# Minibinder interface with a Thermaceae metallophosphoesterase

The starting design was a 71-residue helical minibinder directed against a metallophosphoesterase from Thermaceae.

Target sequence: MRIGIIADIHANLPALEAALTALREEGVDQVLAIGDLVGYGPHPRQVLRLLEREGIACVLGSADIRVAFNLPSEARSGIAETVLQWTITQLGKRELNFLRNLRSRHRMDIGGGRLLAFHGTPDDPEVKLDIDIPVTDLVRMFEQSRARYMVAAGKHIPYERRVGQGILVDPGSVGLTLGGEPGADVLLLEEIPQAQEGQPALKVRFLKVPYDFGQVLFDLAAWELPPVLSDVIRQGRFPG

Starting design: MKISEEDYESLQKKLKGSPIAQFIVKKAYKFGLNAEEMKIIREKLPDYLKFEENGEEISKAFDELIEILKK

The predicted pose of the binder on its target:
């Protein structure tokens, strides 16, 4: 089995389209979208419509929950709240009902074990895991979740941590990567049919998918959305 | 208006197992959502709660929160 995993799309339609094309070319059996489908970017309706049309299993992120339930942004500046309210104005009943029917976790069996996918932590979609989480805490997380594999979105940086047969992986961000290189982050997980005893039975591959920024940058400017978003898209990091 | 830290901790215990409900109550605590805002949120939850093992308990916890916020 080969699965494609995307996250933190943040309403960037051209990035999502490129990511899905790349996953189709890789011949994946299934695609999962692990939170923050909307928020910040200029194409919230179109992203949700595409995910629904393609039948992609989705998990809620913190931005999705705020949009679905009209909750205040966490940001301390008025800009984040302005962007959140703009996003809500772009959505109708169909898009809001789509979000309100999603779960905060996805569970499946792959690679001889249980995979748990979530945005943030298993219990809080807003709290992001440290890339440097101590091994003892990581072992405890695997034990408490009863998962061999964890996909934890939210850092916008692709990374992998291994403990014994356990793998924790963040797919990065389709729409707003902070991994230092521009493009759409895509994760591939592939079963290893003859894995050695004591080794993980999943192969982890990270892809950086190029896409044309032109339309998303134009639409961000046209809606007067924060210019820092354009800088992140061009650079794959915050400016400065 | 914010709820008290004691009420927040009690509600979080009652909502264990529902990250979305816990997240919503955390925002009510942090940003001081009022009873009317929480009523609107609760009206949007019924279909969601049908799929939760603890949906009835979650509904009661939100009703408790709304009553606290009326004070």

The binder's second helix laid Ile20, Phe23 and Ile24 across a hydrophobic patch that included the target's Leu60, Ile65, Phe69 and Leu71. Lysines on that helix reached the target's Asp124 and Glu126, while the third helix lay beside the target's Phe69 and Arg100. All structures and outcomes here came from computation rather than experiment. Every substitution was made in the binder, and each trial was compared with the parent sequence, the best design up to that point.

## The third helix and the charged edge

The first trial changed lysine 44 to tyrosine and glutamate 52 to aspartate. Lys44 had rested against the target's Phe69 and Arg100, while Glu52 only grazed its Arg103. Next to the parent sequence, the variant was predicted to bind far better, and both substitutions were kept. Tyr44 retained both neighbours, and Asp52 made no lasting contact. Removing a positive charge beside Arg100 probably helped, although neither substitution was tested alone.

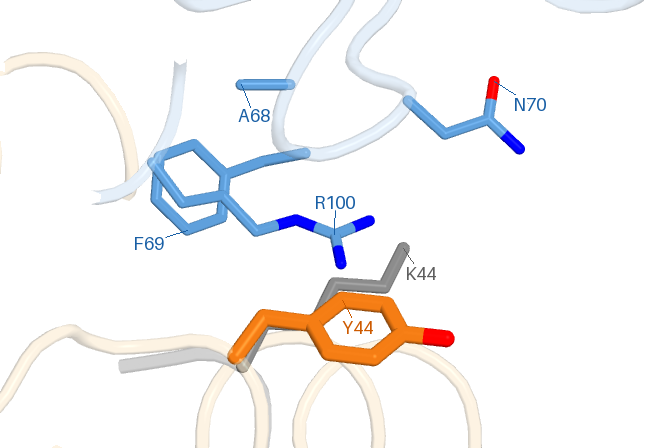
Lysine 44 to tyrosine beside the target's Phe69 and Arg100, with the old side chain gray, the new one orange and target residues blue. Dashes in these pictures mark polar contacts in a single prediction; the text goes by what most predictions agree on, which may be fewer bonds.

Next came lysine 27 to arginine with leucine 33 to tyrosine. Lys27 had touched the target's Leu71 and paired with its Glu74 and Glu126, close to its like-charged Arg66; Leu33 lay against the target's Pro72. The variant's predicted affinity stayed about level, so the parent sequence stood. Both new residues hydrogen-bonded to the Pro72 backbone, but Arg27 remained positive beside Arg66, and the binder's Lys26 lost its bridge to Glu126. Gains and losses may have cancelled.

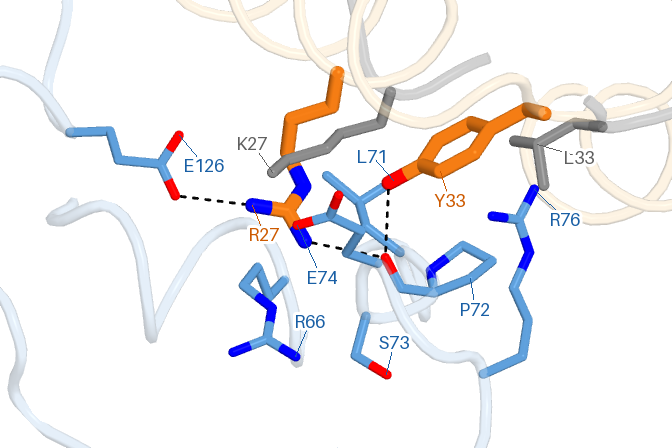
Lysine 27 to arginine and leucine 33 to tyrosine, near the target's Arg66, Pro72 and Glu126.

The third trial combined lysine 26 to alanine with leucine 45 to valine. Lys26 had formed salt bridges with the target's Asp124 and Glu126, and Leu45 brushed its Phe69. With these substitutions, the modelled complex was far weaker. The binder could not be placed reliably. Losing the salt bridges was a plausible cause, though the valine may have contributed.

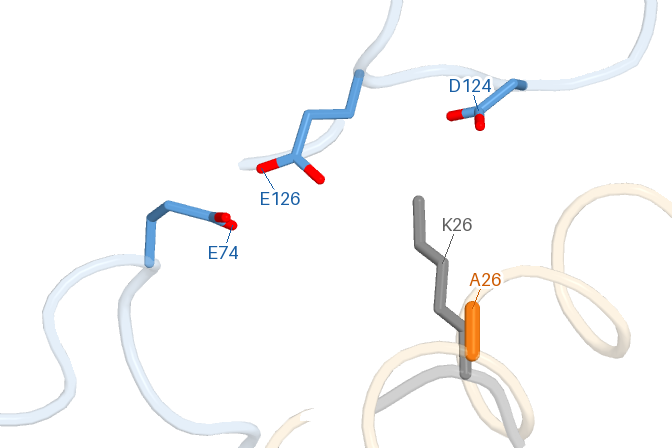
Lysine 26 to alanine, with the target's Asp124 and Glu126.

## The start of the second helix and the surface around the target's Arg100

Isoleucine 20 to threonine was paired with tyrosine 48 to alanine. Ile20 had nestled among the target's Leu60, Ile65, Arg103 and Ser104; Tyr48 lay along its Asn101 to Arg103, hydrogen-bonding to the Leu102 backbone. The computed interaction lost strength against the parent sequence. Thr20 hydrogen-bonded to Ser104, and Ala48 made a backbone bond to the target's Arg100, but these apparently did not replace the packing of the larger side chains.

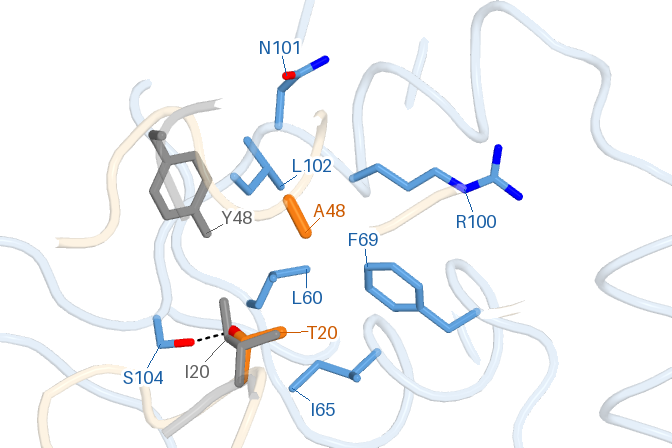
Isoleucine 20 to threonine and tyrosine 48 to alanine, among the target's Ile65, Arg100, Leu102 and Ser104.

Proline 19 to glycine removed a ring that had sat against the target's Ser104 and Asp123. This made predicted binding weaker. Gly19 only skimmed Asp123, suggesting a cost from lost packing and perhaps from a more flexible helix.

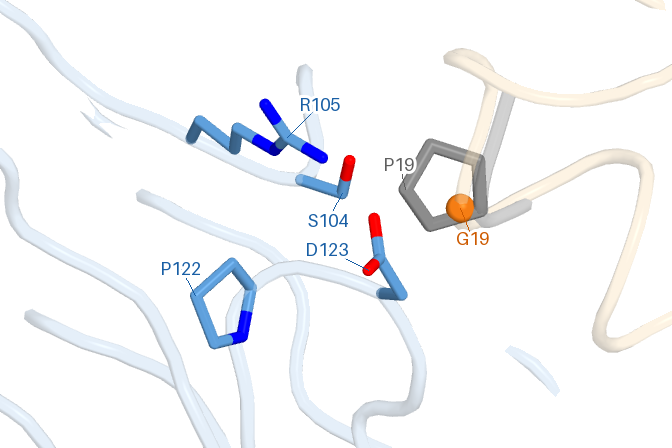
Proline 19 to glycine, beside the target's Ser104 and Asp123.

Tyrosine 44 to aspartate replaced the ring lying against the target's Phe69 and Arg100. This variant was predicted to bind better than the parent sequence and took its place. Asp44 kept both contacts and added a salt bridge to Arg100. Elsewhere, the binder's Glu37 paired with the target's Arg76. The progression from positive to neutral to negative at position 44 suggested that complementing Arg100 mattered more than size.

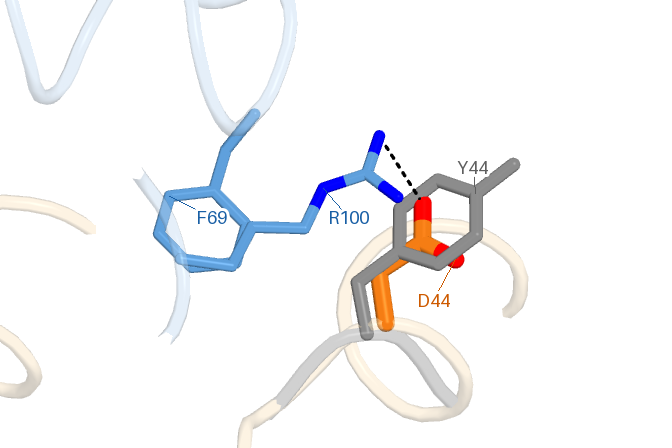
Tyrosine 44 to aspartate, with the target's Phe69 and Arg100.

Proline 19 to threonine revisited the contact with the target's Ser104 and Asp123. Expected affinity remained close to that of the parent sequence, which was retained. Thr19 preserved both contacts and hydrogen-bonded to the backbone of the target's Pro122. Unlike glycine, it seemed to offer enough side chain to stand in for proline.

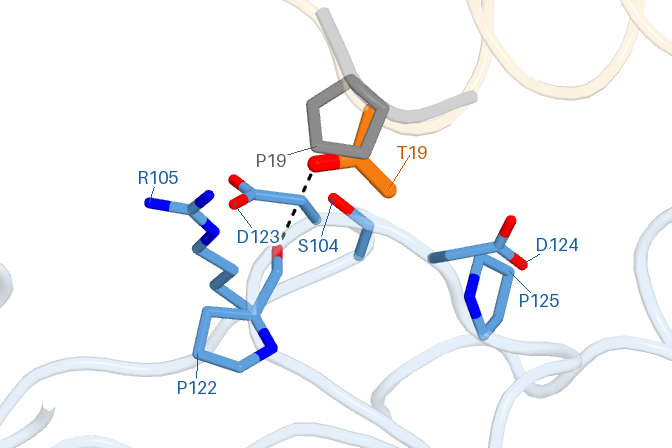
Proline 19 to threonine, near the target's Ser104, Pro122 and Asp123.

The next trial changed proline 46 to isoleucine and aspartate 47 to glycine. Pro46 had leaned on the target's Arg100 and Asn101, and Asp47 just reached Asn101. With both introduced, the predicted complex was weaker. Ile46 found no steady partner, Gly47 made only glancing contact, and the binder's Tyr48 lost its hydrogen bond to the target's Leu102. The original pair may have shaped the turn that positioned Tyr48.

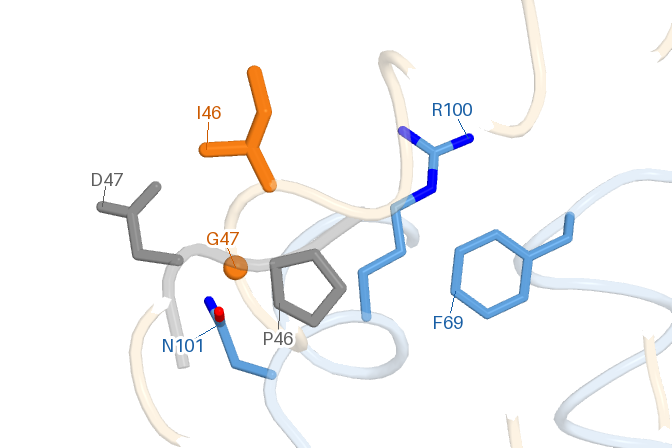
Proline 46 to isoleucine and aspartate 47 to glycine, beside the target's Arg100 and Asn101.

## The hydrophobic patch and its flanks

Glutamate 37 to tryptophan replaced the salt-bridge partner of the target's Arg76. The modelled interaction lost a great deal of strength. Trp37 settled against the target's Asn70, while Arg76 lost both the bridge and a hydrogen bond to the binder's Gly32 backbone. Aromatic bulk appeared to be a poor exchange for those polar links.

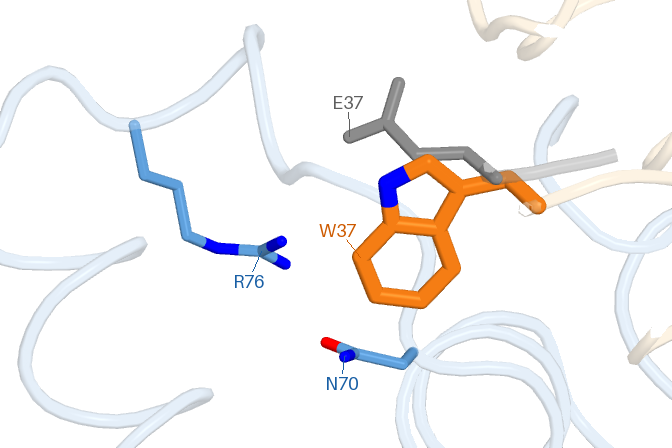
Glutamate 37 to tryptophan, with the target's Asn70 and Arg76.

Tyrosine 48 to valine shortened the side chain spanning the target's Asn101, Leu102 and Arg103. It made computed binding far weaker. Val48 reached only Arg103, and the bond to the Leu102 backbone disappeared. Consistent with the earlier alanine variant, this surface seemed to need tyrosine's reach and hydrogen bonding.

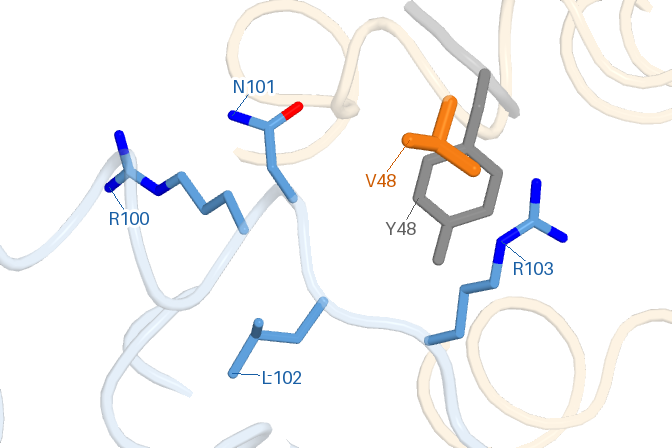
Tyrosine 48 to valine, along the target's Asn101, Leu102 and Arg103.

Isoleucine 24 to valine came with isoleucine 41 to methionine. Both isoleucines had pressed against the target's Phe69 and Leu71. Compared with the parent sequence, the variant was predicted to bind far worse. No dependable bound arrangement emerged, so contacts could not explain the loss, though the patch may demand a close fit in shape.

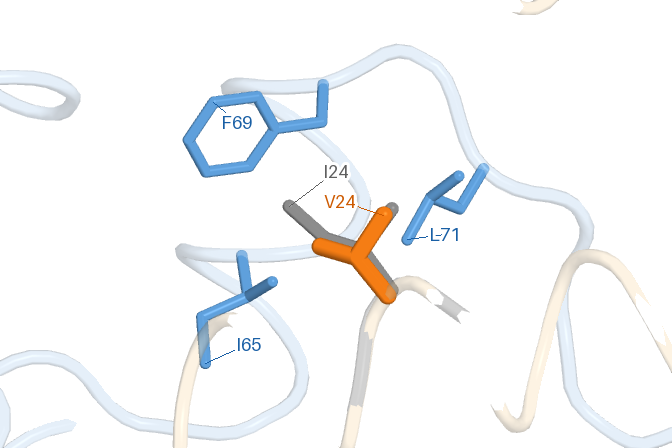
Isoleucine 24 to valine, near the target's Ile65, Phe69 and Leu71.

Isoleucine 24 to leucine was then tried with glutamate 37 to leucine, altering one residue on the target's Phe69 and Leu71 and another paired with its Arg76. Predicted affinity sank far below that of the parent sequence. The binder's placement was again uncertain. Altered branching, the lost charge or both could have been responsible.

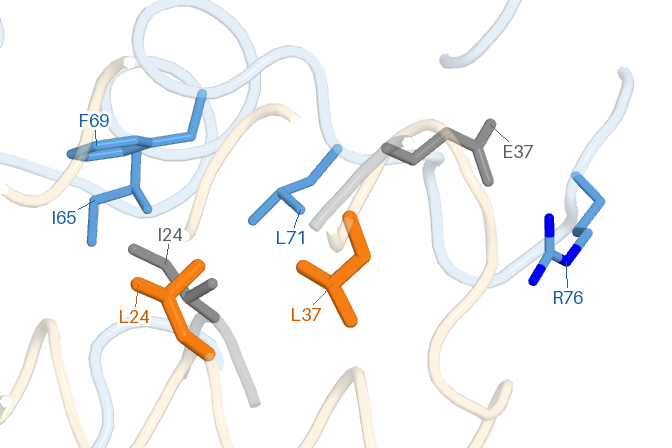
Isoleucine 24 to leucine and glutamate 37 to leucine, with the target's Phe69, Leu71 and Arg76.

Leucine 45 to methionine changed a loop residue resting on the target's Phe69. The modelled complex was about as tight as before, and the parent sequence stayed. Met45 touched Phe69 only lightly, suggesting some latitude in this contact.

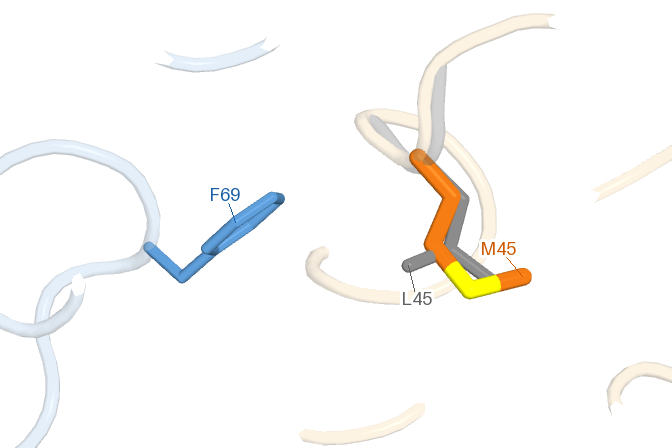
Leucine 45 to methionine, beside the target's Phe69.

## Around the target's Arg66 and Arg76

Leucine 33 to glutamate was combined with glutamate 37 to tyrosine. Leu33 had contacted the target's Pro72, and Glu37 its Arg76. The predicted interaction lost much of its strength. Glu33 took over the salt bridge, and Tyr37 hydrogen-bonded to Arg76 and to the target's backbone at Phe69 and Asn70. These additions may have been outweighed by lost packing on Pro72 and between the binder's Ile41 and the target's Phe69.

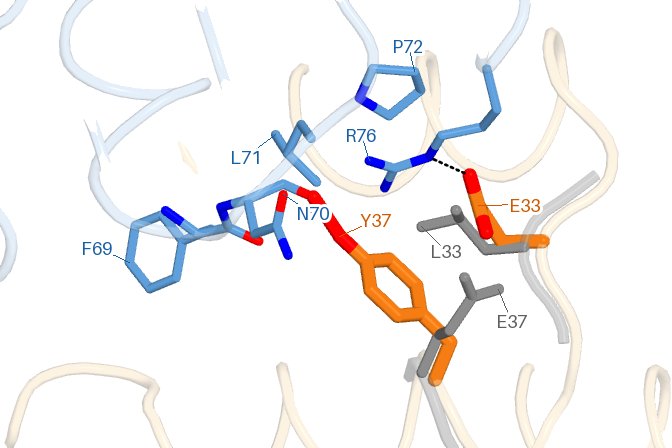
Leucine 33 to glutamate and glutamate 37 to tyrosine, near the target's Phe69, Asn70, Pro72 and Arg76.

Phenylalanine 23 to lysine accompanied glutamate 37 to leucine. Phe23 had sat among the target's Ser62, Ile65, Arg66, Leu71, Pro125 and Glu126, while Glu37 bridged to its Arg76. The pair made expected binding far weaker. No trustworthy pose resulted. Burying a charge in the ring's place was probably costly, but its effect could not be separated from the loss of Glu37.

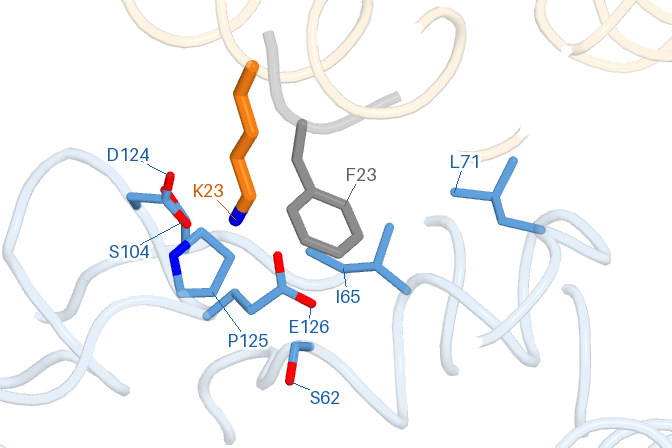
Phenylalanine 23 to lysine, laid onto the earlier design's pose among the target's Ser62, Ile65, Leu71 and Pro125.

Lysine 27 to glutamine was tried with phenylalanine 31 to histidine. Lys27 had touched the target's Leu71 and paired with its Glu126, near its Arg66. Phe31 lay on the target's Pro72 and Glu74, with a backbone hydrogen bond to its Arg76. The variant was predicted to bind better than the parent sequence, and both substitutions were kept. Gln27 hydrogen-bonded to Arg66, while His31 kept the backbone bond and rested against Pro72 and Arg76. Trading repulsion for a hydrogen bond plausibly helped, though neither substitution was isolated.

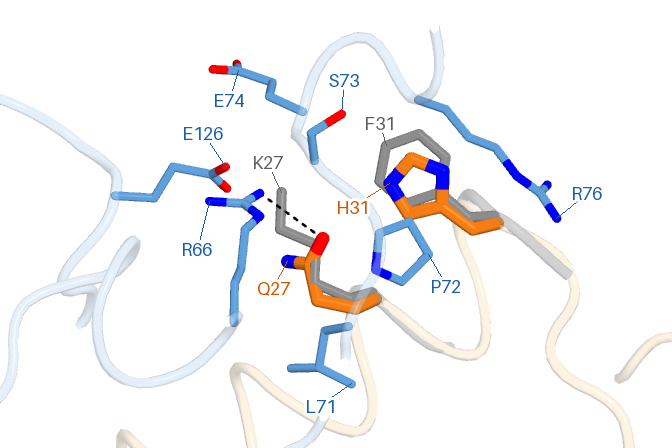
Lysine 27 to glutamine and phenylalanine 31 to histidine, with the target's Arg66, Pro72 and Arg76.

## The whole interface

That variant was the best overall and was predicted to bind far better than the starting design. It carried lysine 27 to glutamine, phenylalanine 31 to histidine, lysine 44 to aspartate and glutamate 52 to aspartate.

Final design: MKISEEDYESLQKKLKGSPIAQFIVKQAYKHGLNAEEMKIIREDLPDYLKFDENGEEISKAFDELIEILKK

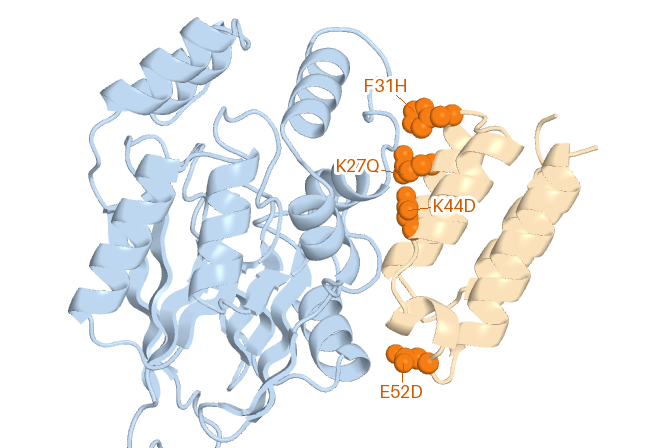
The final complex, with the target pale blue, the binder pale orange and side chains that differ from the start as orange spheres.

The predictions favored a hydrophobic core of binder residues Ile20, Phe23, Ile24 and Ile41 over the target's Ile65, Phe69 and Leu71, flanked by the binder's Pro46 and Tyr48. Around it, they favored an acid at position 44 facing the target's Arg100, Lys26 facing its Asp124 and Glu126, and the pair Gln27 and His31 facing its Arg66 and Arg76. Position 19 accepted proline or threonine, and position 45 leucine or methionine. Every variant that replaced the binder's Glu37 fared far worse, although that residue was not among the final design's main contacts.

The predictions disfavored glycine at position 19 and a short side chain at position 48. On the less direct evidence of paired substitutions, they also argued against reshaping the hydrophobic core or leaving positive charges beside the target's arginines.